The target is a DUF6455 domain-containing protein from Rhodobacterales.

Target sequence: MQDPEKLRKHAVLLDRMAEAVGVDMQQEILNGGRLTVGELGDAVLRCCECSDPGFCGSWLDAQKTGAMQTPSFCRNSEMMARLRVE

Starting binder sequence: SEYRRLAAVLEELSELAEGSGNELVAILLILAEILVKKIERVEERIKEGEGEKEKKKDEKRLEQLEKLFDKLEAIIIQIINN

Predicted complex (target, then binder):
Amino acid sequence: MQDPEKLRKHAVLLDRMAEAVGVDMQQEILNGGRLTVGELGDAVLRCCECSDPGFCGSWLDAQKTGAMQTPSFCRNSEMMARLRVE
Amino acid sequence: SEYRRLAAVLEELSELAEGSGNELVAILLILAEILVKKIERVEERIKEGEGEKEKKKDEKRLEQLEKLFDKLEAIIIQIINN
Repeated sequence: MQDPEKLRKHAVLLDRMAEAVGVDMQQEILNGGRLTVGELGDAVLRCCECSDPGFCGSWLDAQKTGAMQTPSFCRNSEMMARLRVE
Repeated sequence: SEYRRLAAVLEELSELAEGSGNELVAILLILAEILVKKIERVEERIKEGEGEKEKKKDEKRLEQLEKLFDKLEAIIIQIINN
């Protein structure tokens, strides 16, 4: 069982990462059918396994105009790439 | 304000889920908390009197966020009740 504070940290990082690459996870769940709530929970758990969350935060802080893809270390890169294609 | 009502709902959900030990429920509650904070920020933007075009965008965004909160609430309740 993951520590609640770690879950919170990574849920925030995941939300920030989606915004950075132009993925609207809320829209995908509500209207697109391409993301389920269960898959969102799994994405948070994958993010908790990230080897360098500090660098993730720094990378996100550096994004001014959005990014074309997640950084290579992101455990959710496949999910974000799938959702970004529309 | 709508965020205050949803914050109260979130508190009630957290109390209902207390002791469940379900990790998905814990994650969904955290996501719901993030959502309530987003709703608060959008409501504050609307109150601060932006232009009509910006207000319409924010009101549409607010509706989307509220619908997602309702969906998260329903799923959390479903899991708690088995």

All structures and binding outcomes here are computed predictions, not measurements.

## Design 1

What happens when Arg61, in the binder's third helix, is swapped to Gln?

The design performs about the same in silico as the parent, the best binder so far, which here is the starting sequence. Arg61 forms a salt bridge with target Asp24, whereas neutral Gln makes no lasting contact. The hydrogen bond from binder Gln64 to target Gln27 also disappears. Neither link seems essential, and the parent is kept.

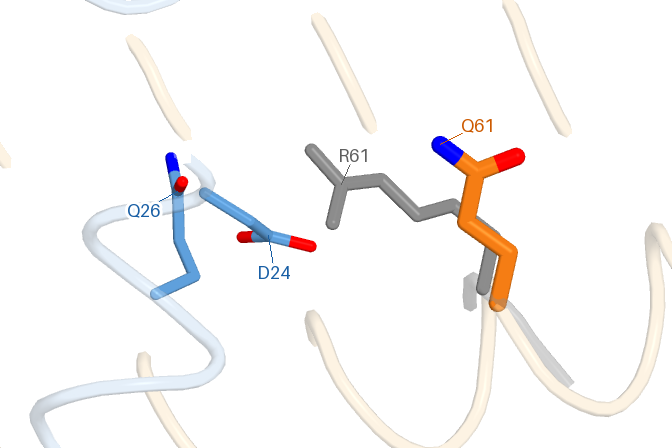
Arg61 to Gln near target Asp24 and Gln26, with the old side chain gray, the new one orange and target residues blue. The close-ups each come from a single predicted structure, whose polar contacts are dashed; the text goes by what most predictions agree on, which may be fewer bonds.

## Design 2

How does Arg61 to Lys compare?

Predicted binding is essentially unchanged. Lys keeps the positive charge and the salt bridge to target Asp24. With Arg, Lys and Gln faring alike, this position appears tolerant. Arg stays.

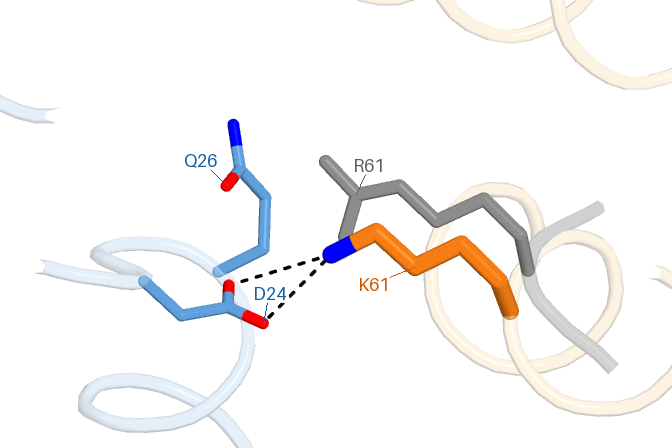
Arg61 to Lys, shown with target Asp24 and Gln26.

## Design 3

What does Lys38 to Val do in the binder's second helix?

It is expected to hurt badly. Lys38 pairs with target Asp15, and short, uncharged Val cannot make that salt bridge. The binder can no longer be placed reliably on the target, so the new contacts are unknown, but the lost charge pair is a plausible cause. The swap is dropped.

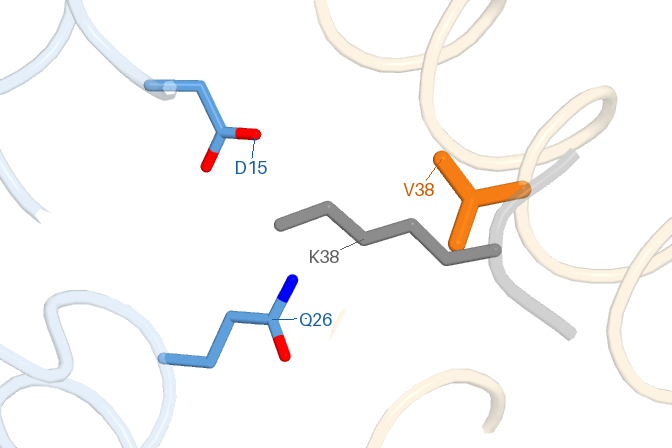
Lys38 to Val, shown with target Asp15 and Gln26.

## Design 4

How does the binder respond to Ala26 to Met, also in its second helix?

It holds level with the parent in silico. Ala only grazes target Leu7, while the longer Met rests against both Pro4 and Leu7. Elsewhere, binder Gln64 loses its hydrogen bond to target Gln27, and binder Leu72 parts from target Val37. These losses may offset the added nonpolar contact. The parent remains.

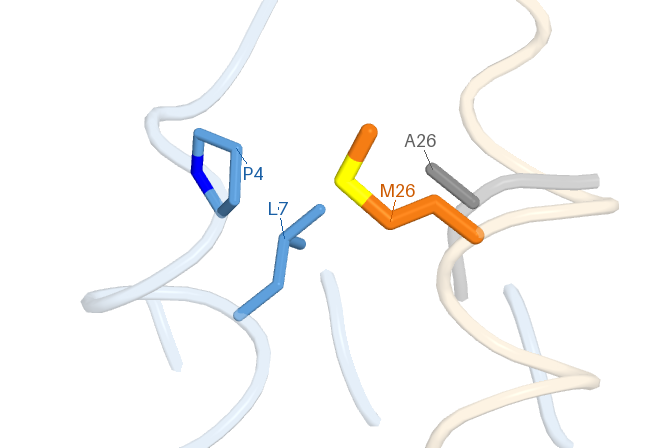
Ala26 to Met beside target Pro4 and Leu7.

## Design 5

What follows from Glu23 to Asp, early in the binder's second helix?

No real change in binding is predicted. Glu lies against target Met1, Gln2 and Leu45 and hydrogen-bonds to the backbone of Gln2. The shorter Asp retains that bond and the Met1 contact, suggesting that the rest of Glu's reach adds little. Glu is kept.

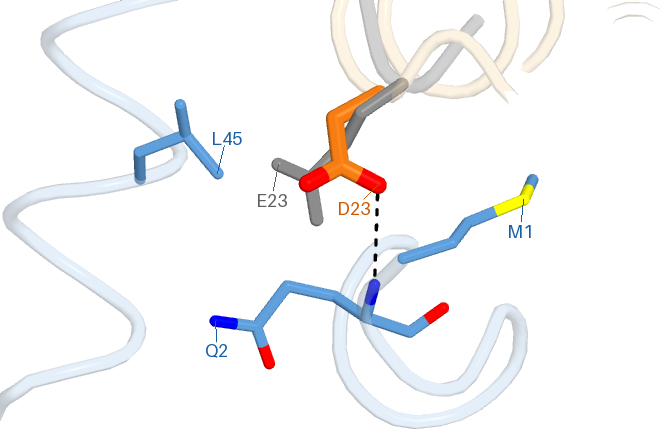
Glu23 to Asp among target Met1, Gln2 and Leu45.

## Design 6

Does Lys71 to Arg, in the binder's third helix, make a difference?

It is expected neither to help nor to hurt. Both side chains donate a hydrogen bond to the backbone of target Ile29. Lys also leans on Ile29, whereas Arg leans on Leu30, apparently an even trade. The parent stands.

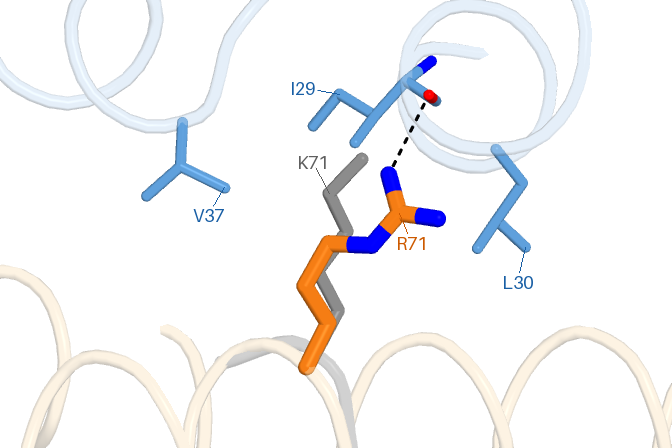
Lys71 to Arg with target Ile29, Leu30 and Val37.

## Design 7

What comes of Ile75 to Val, farther along that helix?

The two binders perform comparably in silico. Val is a carbon smaller but still meets target Val37, so either branched, nonpolar side chain seems adequate. Binder Glu23 loses some contact with target Gln2 at no evident cost. Ile stays.

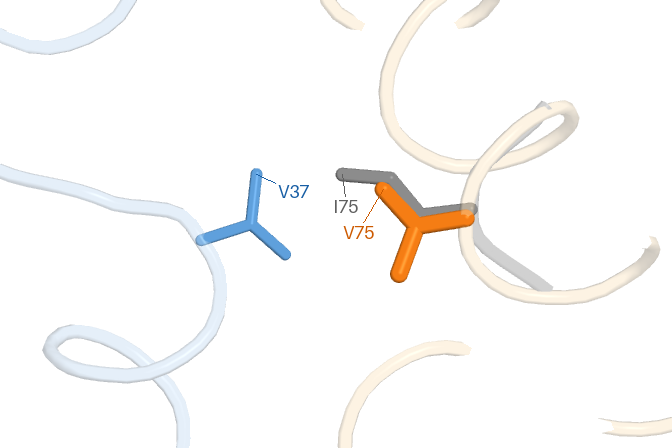
Ile75 to Val next to target Val37.

## Design 8

How does Ile30 to Leu fare in the binder's second helix?

It is predicted to bind about as well as the parent. Like Ile, Leu sits against target Leu7 and Arg8, and binder Ile34 gains contact with target Asp15. The site seems to accept either branching pattern in a nonpolar side chain of this size. The swap is not adopted.

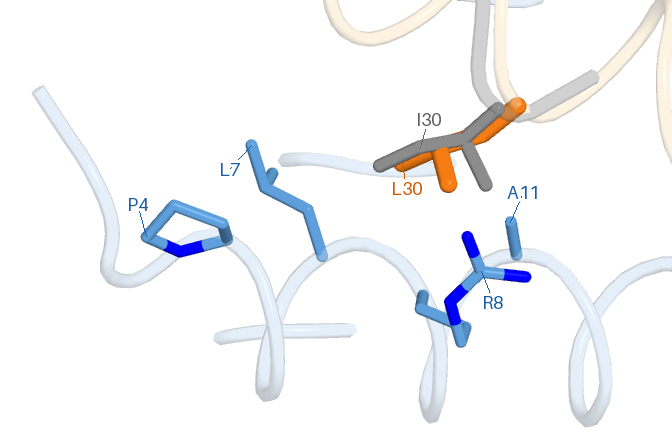
Ile30 to Leu with target Pro4, Leu7, Arg8 and Ala11.

## Design 9

What is the effect of Lys38 to Glu in the binder?

This design underperforms the parent by a wide margin in silico. The salt bridge to target Asp15 is gone, and Glu, which that acid would repel, finds no stable partner. Other links go too: binder Glu23 to the target's Gln2 backbone, Arg61 to target Asp24, and Lys67 to target Leu30. Since Val also fares poorly, losing the positive charge is the likely common cause. Lys is retained.

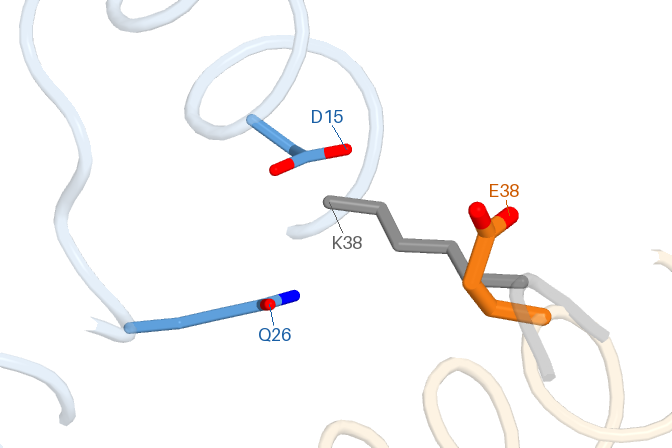
Lys38 to Glu, shown with target Asp15 and Gln26.

## Design 10

Where does Glu33 to His, in the second helix, leave the binder?

It is predicted to bind worse. Glu forms a salt bridge with target Arg8, while His, usually neutral, only brushes Val12. The binder settles in a different position: its Leu31 and Leu35 meet target Gln26 and its Ile34 meets Asp15, but its Glu23 lets go of Met1 and Gln2. The charge pair probably helps hold the helix in register, and Glu stays.

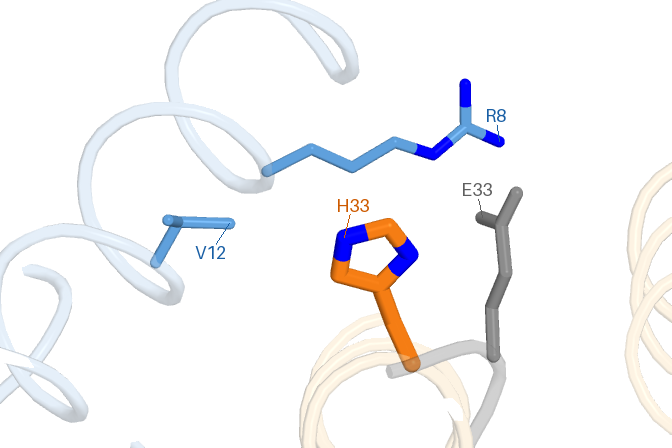
Glu33 to His near target Arg8 and Val12.

## Design 11

What about Leu13 to Val, in the binder's first helix?

The outcome in silico is much the same. Neither side chain has a lasting contact with the target. Binder Lys71 loses its hydrogen bond to the backbone of target Ile29, with no apparent penalty. The parent is unchanged.

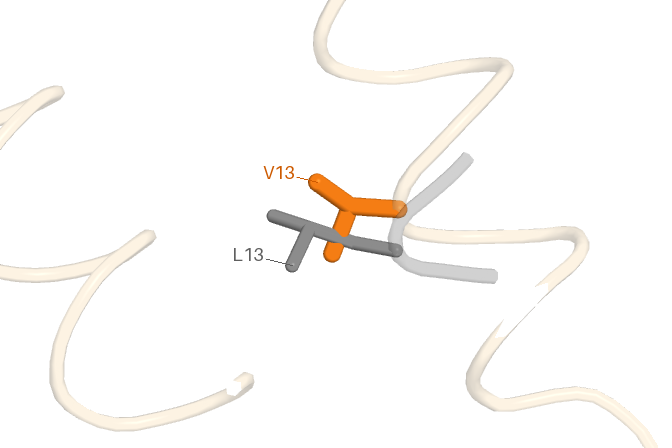
Leu13 to Val, with no target residue near enough to draw.

## Design 12

What results from Gln64 to Ile in the binder's third helix?

The design far outperforms the parent in silico. Gln offers a hydrogen bond to target Gln27, whereas Ile nestles against Gln26, Gln27 and Leu30. Covering Leu30 and the carbon stems of those glutamines is probably worth more than a polar bond that water can replace. The gain comes even though binder Lys71 loses its bond to the target's Ile29 backbone and binder Glu23 loses some contact with target Gln2. This design becomes the parent.

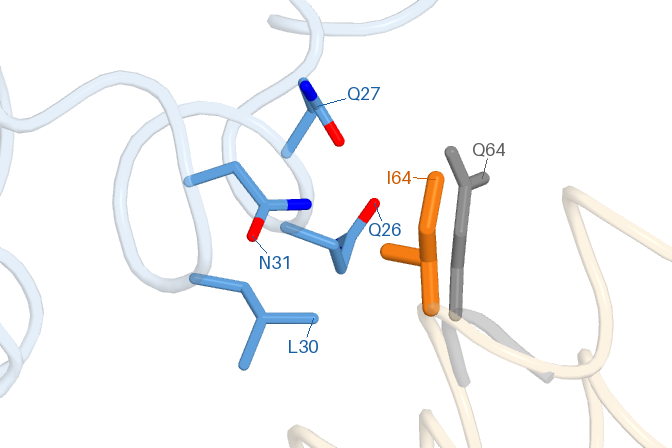
Gln64 to Ile among target Gln26, Gln27, Leu30 and Asn31.

## Design 13

With Ile64 in place, what does Ile34 to Val do in the binder's second helix?

The swap is expected to hurt. Ile spans target Ala11 and Val12, but the smaller Val reaches only Ala11. Binder Ile27 also loses target Val44, and binder Glu23 loses its bond to the target's Gln2 backbone. Binder Lys38 gains closer contact with target Asp15 and a hydrogen bond to Gln26, which seemingly cannot make up for the thinner nonpolar cover. Ile34 is kept.

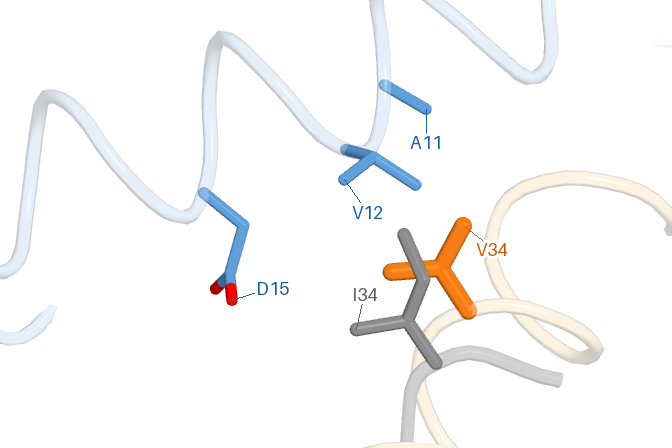
Ile34 to Val with target Ala11, Val12 and Asp15.

## Design 14

How does the binder do with Ala26 to Val?

Better binding is predicted. Val turns Ala's glancing touch on target Leu7 into a firm nonpolar contact, with no losses elsewhere. Met also reached Leu7, though in an earlier parent and at the expense of other contacts, so a compact side chain may fill this space with less disturbance. Val26 joins Ile64 in the new parent.

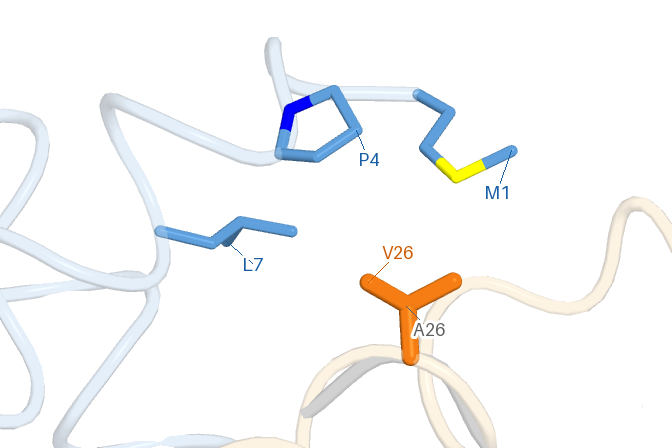
Ala26 to Val near target Met1, Pro4 and Leu7.

## Design 15

What happens with Gly21 to Asn, in the loop before the binder's second helix?

The design matches the parent in silico. Gly and Asn both merely skim target Met1, so the added amide appears to find nothing useful to do. Gly stays.

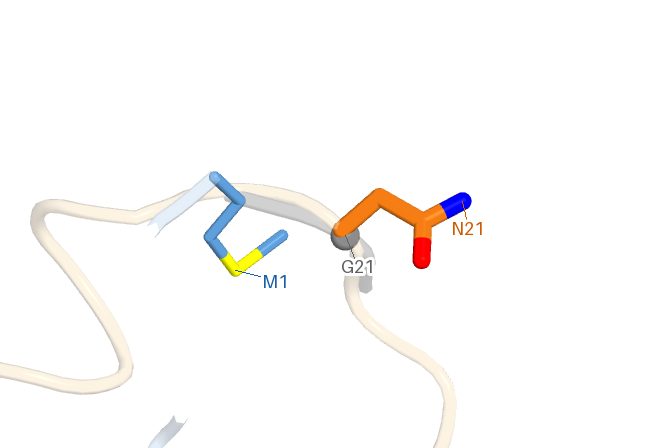
Gly21 to Asn beside target Met1.

## Design 16

How does Ile64 to Leu affect the binder?

Predicted binding holds steady. Leu covers target Gln26, Gln27 and Leu30 just as Ile does, and a new hydrogen bond from binder Arg61 to target Gln26 brings no clear benefit. Nonpolar bulk seems to matter more here than exact shape. The parent keeps Ile.

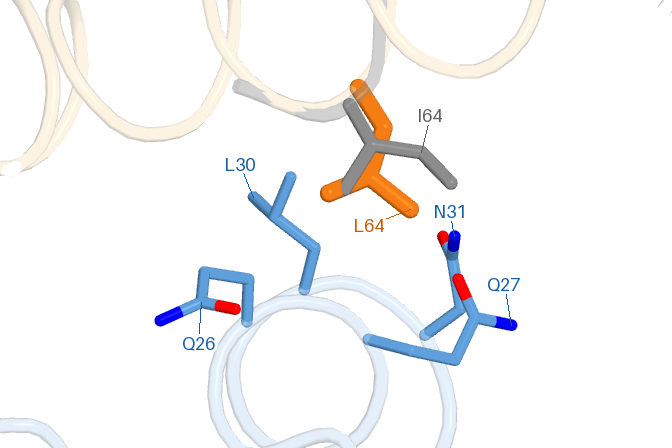
Ile64 to Leu among target Gln26, Gln27, Leu30 and Asn31.

## Design 17

What does Ala74 to Gly do in the binder's third helix?

It makes no appreciable difference in silico. Neither residue engages the target consistently, and although Gly tends to loosen helices, no such cost is evident. The swap is left out.

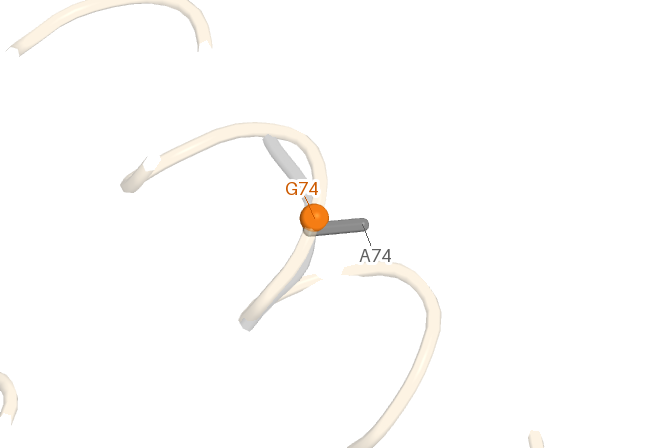
Ala74 to Gly, with no target residue in drawing range.

## What the predictions favor

The best design overall is design 14, which carries Gln64 to Ile and Ala26 to Val. It is predicted to bind far better than the starting binder, with a confidently modelled interface.

Final binder sequence: SEYRRLAAVLEELSELAEGSGNELVVILLILAEILVKKIERVEERIKEGEGEKEKKKDEKRLEILEKLFDKLEAIIIQIINN

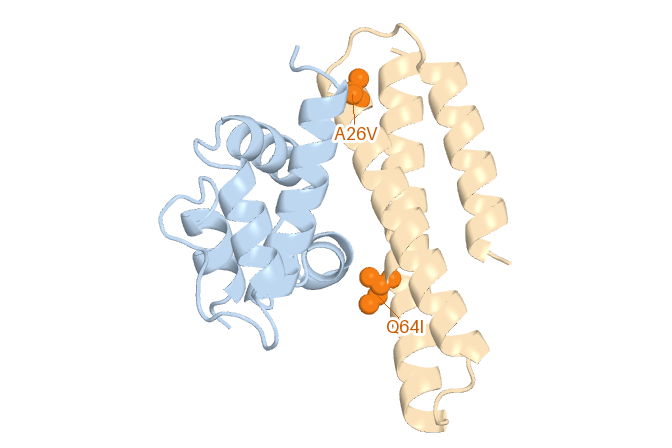
The final complex, with the target pale blue, the binder pale orange and the side chains that differ from the start as orange spheres.

The predictions favor broad nonpolar contact from the binder's second and third helices. Position 64 suits Ile or Leu against target Gln26, Gln27 and Leu30. Position 26 suits compact Val against target Leu7, position 30 takes Ile or Leu against Leu7 and Arg8, and position 34 prefers Ile, which reaches both Ala11 and Val12. Position 75 accepts Ile or Val against target Val37. Binder Ile27, Leu31, Leu65, Leu68 and Leu72 extend this surface over target residues including Gln26, Ile29, Val37, Leu40, Val44 and Leu45, though they were never varied.

Charge pairing also appears important, with a positive Lys38 facing target Asp15 and a negative Glu33 facing target Arg8. Arg61's salt bridge to target Asp24 looks optional, and binder positions 23 and 71 tolerate the like-charged swaps tried. The predictions argue against removing or reversing the charge at 38, replacing the acid at 33, shrinking Ile34, or leaving polar Gln at 64.